The starting design is a 65-residue minibinder that the model cannot place on its target with any certainty. That target is a cupin from an unclassified Chloroflexota bacterium. All structures and binding outcomes here come from computation, not from measurement.

Target sequence: MLVQAVEPVIYEDIEALIKDIPPESIVSRTILKTEYGNVTLFGFDAGQSLSEHTSTRPAIMHFLRGEATVTLDEQVVDARPGTWIHMAAGQKHGILARTTVVMLLLLFNATE

Starting binder: MEFTEDDLIYIEELDDGGYLYVFYDKEKDRLYVFYAKNDEEPYLIMKARFPGYDEERIEGLVELQ

The two are predicted to dock like this:
């Protein structure tokens, strides 16, 4: 499988791509989709959550706006702008947005 | 909360052998994502308002899992 030659993808302010987050909503914007992984930008309204479950692929969560409680197995992380978390495949995790949150998710495809 | 087969708009098998089931409640404009692995009962992992159903947005939300 061949990756097509593509031009650089440039966002001057990636956080700004999520402007309005409707009440009680989680919104997403696809940033990059490749054969080796995907990058998606998420916006959470305050109070929105992702209940604890197992990650299926290696991932990085990079918080750009707001504050969230992230659970990682037994560990609880107070995420805020700049927080960067790597999760291996199989990592149990959950997210609770305490404020409006913008988070960048980098997903890596497993190589076989 | 009760869903019919017509409310089920997306199913994805995950690399761990589990499944994601996405239901859309058009009266409330809400998505409900359930996760099931092995022979365990599905459980709700996410709900969010989703004004204007959009398949590309669903794929993004599935990636959040």
């Amino acid at each position: 499988m061949l990756v097509q030659a593509v031009e650089p993808v440039i966002y001057e302010d990636i956080e700004a791509l999520i402007k309005d987050i409707p009440p009680e909503s989680i919104v997403s914007r696809t940033i990059l989709k490749t054969e080796y992984g995907n990058v998606t930008l998420f916006g959470f309204d305050a109070g929105q959550s992702l209940s604890e479950h197992t990650s299926t692929r290696p991932a990085i969560m990079h918080f750009l706006r707001g504050e969230a409680t992230v659970t990682l197995d037994e560990q609880v992380v107070d995420a805020r702008p700049g927080t960067w978390i790597h999760m291996a495949a199989g990592q149990k995790h959950g997210i609770l947005a305490r404020t409006t949150v913008v988070m960048l998710l980098l997903l890596f495809n497993a190589t076989e | 909360m009760e869903f019919t087969e017509d409310d089920l708009i997306y199913i994805e098998e995950l690399d761990d052998g589990g499944y994601l089931y996405v239901f859309y409640d058009k009266e409330k404009d809400r998505l409900y994502v359930f996760y099931a692995k092995n022979d365990e009962e599905p459980y709700l992992i996410m709900k969010a308002r989703f004004p204007g159903y959009d398949e590309e947005r669903i794929e993004g939300l599935v990636e959040l899992q």

Each variant applies one or more replacements to the incumbent, the best binder so far, and is judged against it.

True or false: is the p.Asp16Thr variant predicted to bind less tightly than the incumbent?

Result: True, it is predicted to bind less tightly. The replacement removes a negative charge from a binder loop. Neither version settles into a reliable position, so contacts cannot explain the decline. The starting design stays.

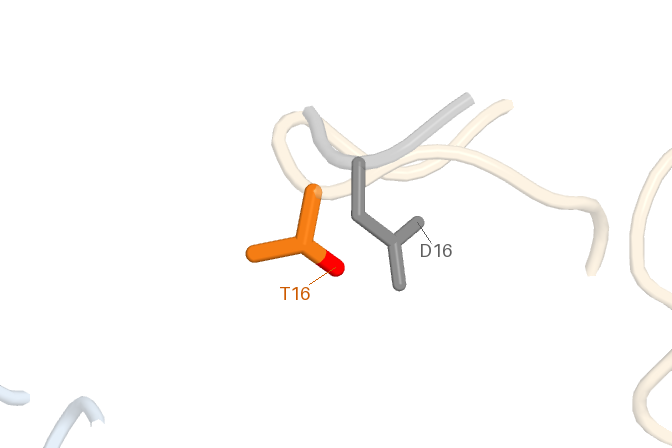
The site of p.Asp16Thr, with the old side chain in gray and the new in orange; target residues, blue in these close-ups, are too distant to appear. Throughout, dashed lines are the polar contacts of just the one model drawn; the description keeps to bonds found in a majority of the models.

Is p.Arg49Lys + p.Pro51Val bad news for binding?

Result: Yes, predicted binding suffers. One replacement keeps a positive charge in the binder's fourth strand, and the other removes a rigid proline from the following loop. The placement remains uncertain and neither can be singled out, so both are dropped.

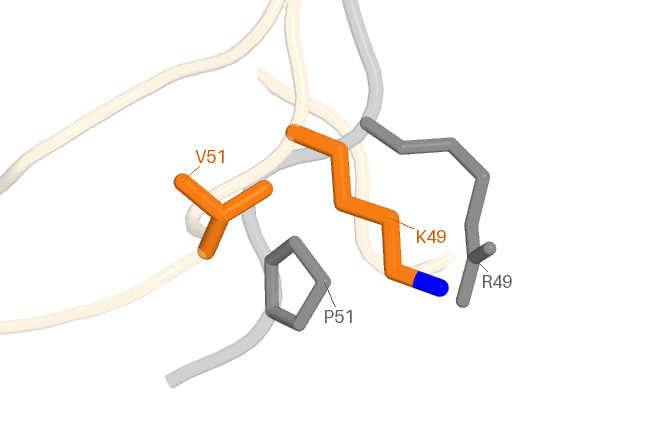
The sites of p.Arg49Lys + p.Pro51Val, with no target residue near enough to draw.

What does p.Arg57Tyr + p.Glu63Asp do to affinity for the target?

Result: It raises predicted affinity, and a definite binding position emerges. Both replacements lie in the binder's helix. Tyr57 hydrogen-bonds to the backbone of target Ile26 and rests against target Ser28. Asp63 hydrogen-bonds to target Asn38 and touches target Leu107.

Tyrosine offers a flat ring tipped with a hydroxyl, and aspartate holds its charge on a shorter tether than glutamate. Either could help seat the helix against the target's strands, but their effects cannot be separated. Both are carried forward.

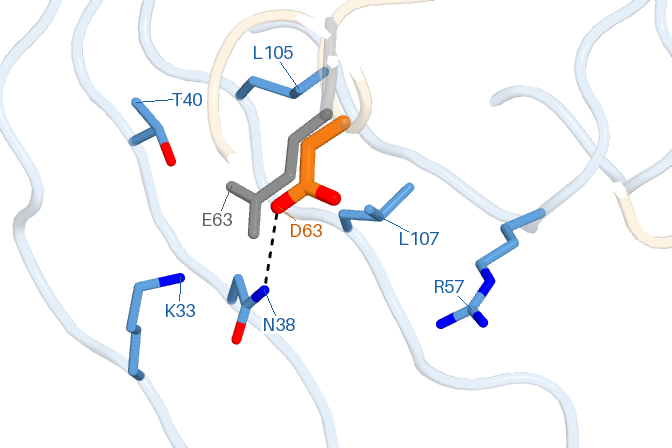
The p.Glu63Asp replacement, with target residues including Lys33, Asn38, Thr40 and Leu107.

How would binding shift if the binder took on p.Asp29Asn?

Result: It would probably not shift. Position 29, in the binder's third strand, has no lasting contact with the target whether charged or neutral. Elsewhere, binder Ile45 takes over from Leu64 against target Leu50, and binder Ala48 leaves target Ser25. The incumbent stays.

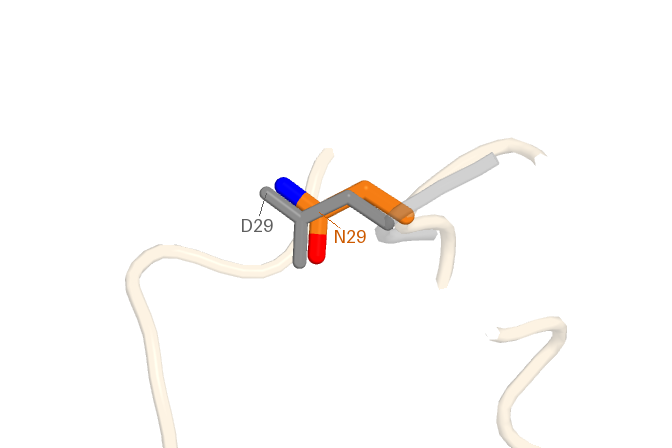
The site of p.Asp29Asn, with no target residue close enough to show.

Would you estimate that p.Pro51Val alone improves, impairs or maintains binding?

Result: It likely maintains binding. The loop proline has no steady partner, whereas valine reaches target Val27. Meanwhile, binder Leu64 loses touch with target Leu50, so one hydrophobic contact may simply offset another. The replacement is not kept.

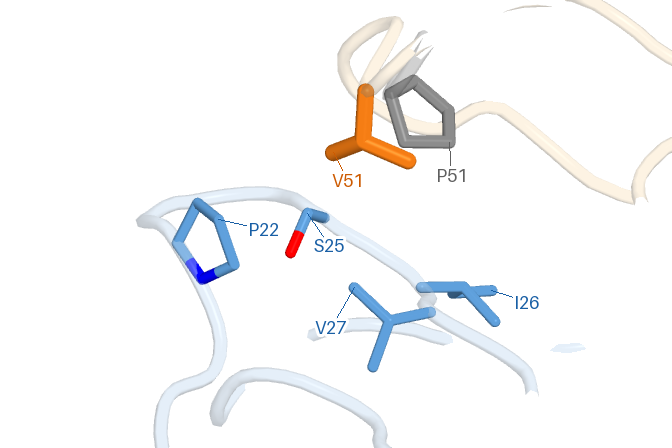
The p.Pro51Val replacement beside target Pro22, Ser25, Ile26 and Val27.

Where does the p.Leu14Ala variant land relative to the incumbent?

Result: Far below it in predicted binding. Leu14, in the binder's first strand, leans against Thr56 in a target loop. With alanine there, the model can no longer place the binder reliably. The larger side chain may supply needed contact surface, support the binder's own fold, or both. Leucine stays.

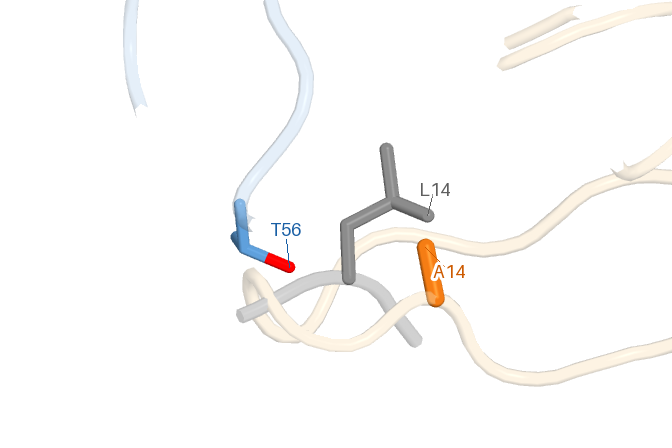
The p.Leu14Ala replacement near target Thr56.

True or false: is p.Arg49Lys on its own predicted to bind less tightly than the incumbent?

Result: False, predicted binding is roughly equal. Either residue at this fourth-strand position forms a main-chain hydrogen bond with the backbone of target Glu24, an interaction that needs no particular side chain. Arginine lies against target Ser25 and lysine against Glu24, while binder Leu64 again slips off target Leu50. Arg49 is retained.

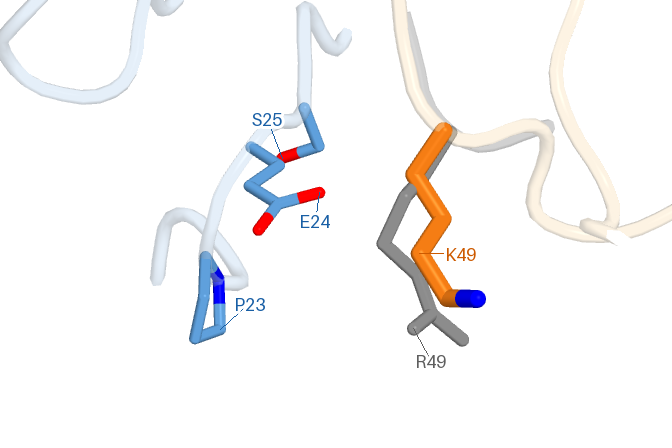
The p.Arg49Lys replacement beside target Pro23, Glu24 and Ser25.

Is p.Phe50Lys bad news for binding?

Result: No, it is very good news: predicted binding rises sharply. The contacts do not explain why. Neither residue at this loop position steadily touches the target. Binder Ala48 and Arg49 even lose target Ser25, and binder Leu64 loses target Leu50.

One possibility is that a charged, flexible lysine suits the binder's own loop better than a greasy ring does. Lys50 joins the incumbent.

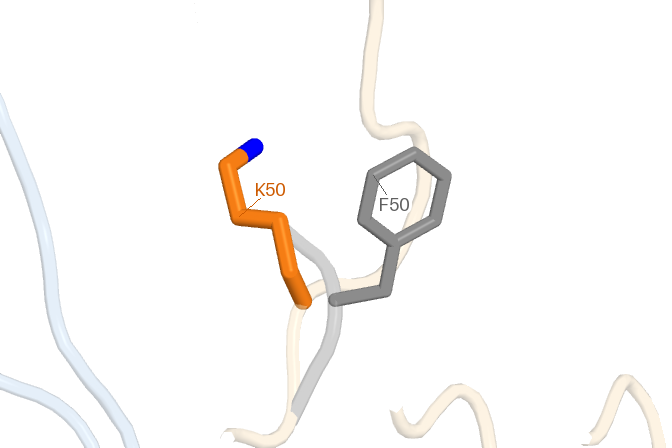
The site of p.Phe50Lys, with no target residue within drawing range.

What does p.Gln65Thr do to affinity?

Result: It lowers predicted affinity steeply. Gln65, the binder's C-terminal residue, hydrogen-bonds through its backbone to target His53 and His93 and also nestles against His53. With threonine, the binder's placement becomes uncertain. Threonine branches right next to the backbone, which may hinder the geometry those bonds need. It is discarded.

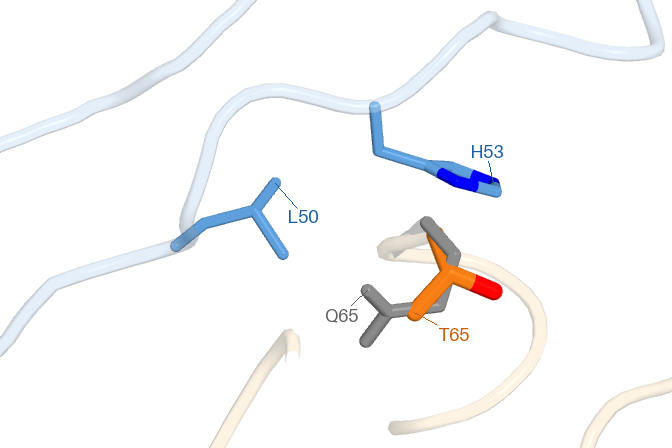
The p.Gln65Thr replacement near target Leu50 and His53.

How would binding shift if the binder, now carrying Lys50, took on p.Arg49Lys?

Result: It would likely weaken. Both residues keep the backbone pairing with target Glu24 and lie against that residue, so the contacts offer no explanation. A replacement that is neutral in one sequence can be costly once a neighbour has changed. Arg49 stays.

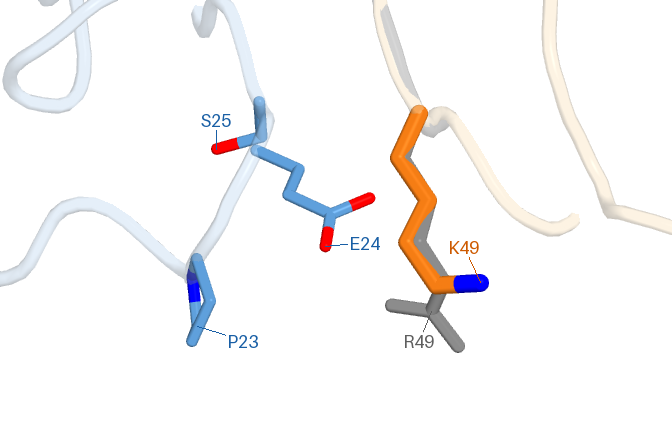
The p.Arg49Lys replacement in the Lys50 binder, with target Pro23, Glu24 and Ser25.

Would you estimate that p.Gln65Ala improves, impairs or maintains binding?

Result: It likely improves binding. The terminal backbone still hydrogen-bonds to target His53, and now reaches target Ser55 in place of His93. The binder's fourth strand gains contacts too: Tyr43 settles against target Ser51 and Glu52, and the Leu44 backbone bonds to target Ser51. Binder Met46 and Tyr57 give up their close fit against target Ile26.

Since glutamine is tolerated and threonine is not, shape probably matters as well as size. A small side chain with no branch near the backbone may let the terminus settle most easily. Ala65 is carried forward.

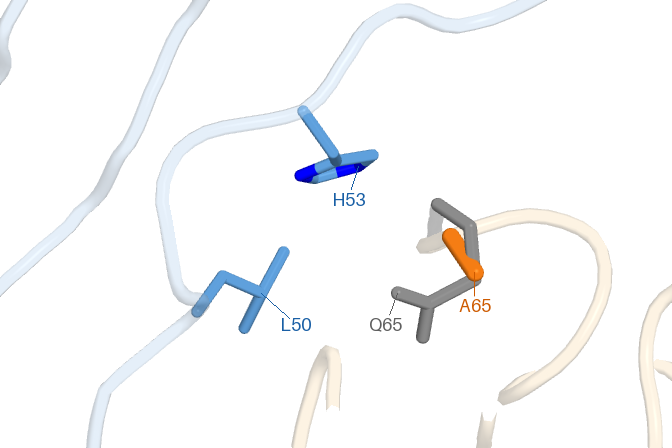
The p.Gln65Ala replacement near target Leu50 and His53.

Where does p.Tyr43Leu + p.Leu64Phe land relative to the incumbent?

Result: Far below it in predicted binding, and without a dependable position on the target. In the incumbent, Tyr43 covers target Ser51 and Glu52 and hydrogen-bonds to the Glu52 backbone, a bond that a leucine side chain cannot make. Binder Leu64, in the helix, now sits in a hydrophobic patch of target Ile26, Phe42, Phe44 and Leu50, where a rigid phenylalanine ring may not fit. Either replacement could be responsible, and neither is kept.

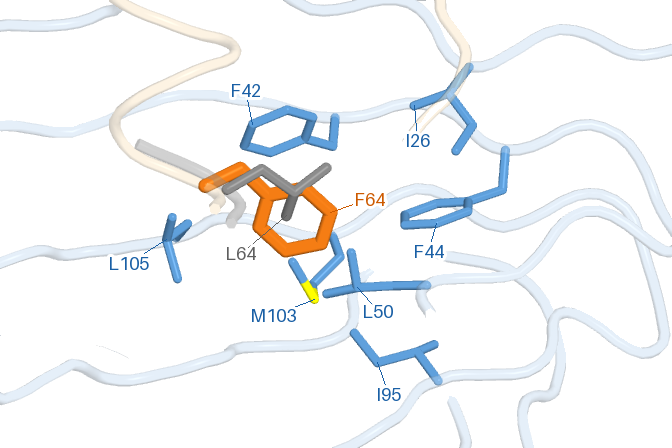
The p.Leu64Phe replacement among target residues including Ile26, Phe42, Phe44 and Leu50.

True or false: is the p.Tyr43Gln variant predicted to bind less tightly than the incumbent?

Result: False, predicted binding is about the same. Glutamine gives up the ring's contact with target Ser51 and Glu52 but preserves the hydrogen bond to the Glu52 backbone. The ring thus seems dispensable when a polar group takes its place, though this does not show that losing the bond explains the preceding variant. Tyr43 remains.

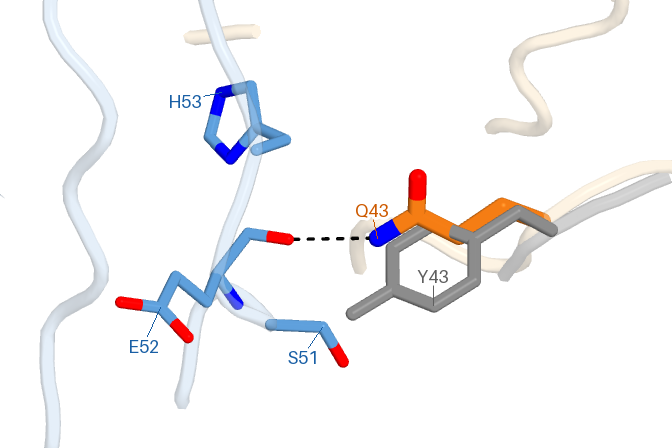
The p.Tyr43Gln replacement beside target Ser51, Glu52 and His53.

Is p.Arg30Leu + p.Lys47Arg bad news for binding?

Result: Yes, predicted binding suffers badly. Arg30, in the binder's third strand, forms a salt bridge with target Glu24, whereas the uncharged leucine finds no steady partner. Position 47, in the fourth strand, keeps its backbone hydrogen bond to target Gln48. Binder Arg49 picks up a salt bridge to Glu24 and touches target Ser25, without rescuing the variant.

The lost Arg30 bridge is a plausible cause, but the pair leaves that unproven. Both replacements are dropped.

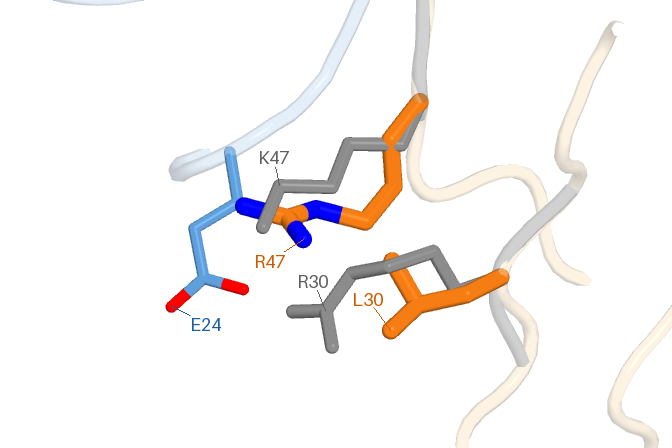
The p.Arg30Leu + p.Lys47Arg replacements, with target Glu24.

What does p.Leu44Val + p.Leu64Met do to affinity?

Result: It lowers predicted affinity greatly, and the binder loses its well-defined placement. Leu44 bonds to target Ser51 through its backbone, so valine might act indirectly, by changing how the fourth strand sits. Methionine is hydrophobic but longer and more flexible than Leu64, and may fill the patch around target Phe42 and Phe44 less snugly. The blame cannot be divided, and both leucines stay.

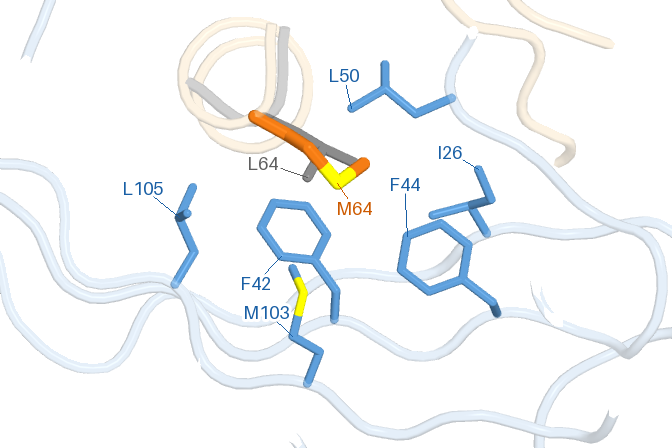
The p.Leu64Met replacement among target Ile26, Phe42, Phe44, Leu50, Met103 and Leu105.

How would binding shift if the binder took on p.Arg30Asn + p.Asp63Glu?

Result: It would likely weaken. Asn30 cannot keep the salt bridge with target Glu24. The longer Glu63 retains target Asn38 and Leu107, and adds a salt bridge to target Lys33 and a hydrogen bond to target Thr40. Elsewhere, binder Tyr43 no longer rests on target Glu52, and binder Glu56 loses its hydrogen bond to target Thr30.

New contacts evidently do not guarantee a better prediction. Losing Arg30 again accompanies a decline, though again with a second replacement present. The incumbent stays.

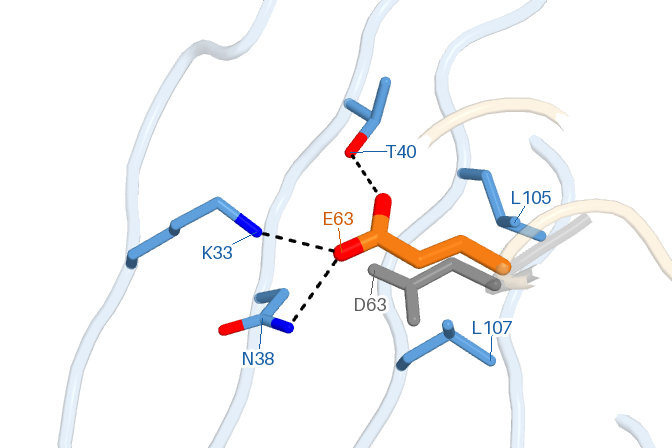
The p.Asp63Glu replacement near target Lys33, Asn38, Thr40, Leu105 and Leu107.

The best design overall carries p.Phe50Lys + p.Arg57Tyr + p.Glu63Asp + p.Gln65Ala. It has a confidently modelled interface and far better predicted binding than the start.

Final binder: MEFTEDDLIYIEELDDGGYLYVFYDKEKDRLYVFYAKNDEEPYLIMKARKPGYDEEYIEGLVDLA

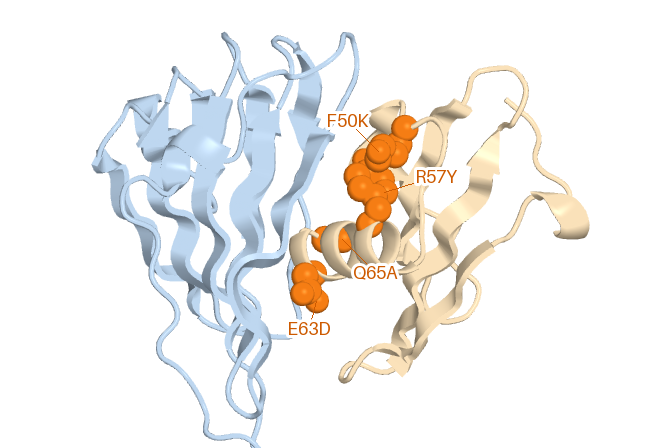
The final complex, with the target in pale blue, the binder in pale orange and the side chains that differ from the start as orange spheres.

For this target, the predictions favor a binder that engages through both a strand and a helix. Along binder positions 43 to 49, backbone hydrogen bonds reach target Ser51, Gln48 and Glu24, while Met46 and Ala48 meet target Leu50 and Ile26. Position 43 suits a hydrogen-bonding side chain, either tyrosine or glutamine. Arginine is preferred at 49 and, less certainly, at 30, both near target Glu24.

In the helix, the predictions favor Leu64 in the hydrophobic patch of target Ile26, Phe42, Phe44 and Leu50. Polar anchors accompany it: binder Tyr57 to the target Ile26 backbone, Glu56 to target Thr30, Glu59 to target Lys33, and Asp63 to target Asn38. A small alanine at 65 suits the approach to target His53 and Ser55, and lysine is strongly favored over phenylalanine at 50 despite making no steady contact.

The predictions argue against threonine at 65 and against shrinking Leu14 to alanine. They also discourage replacing Leu64 or removing the charge at 30, although those changes are only seen in pairs.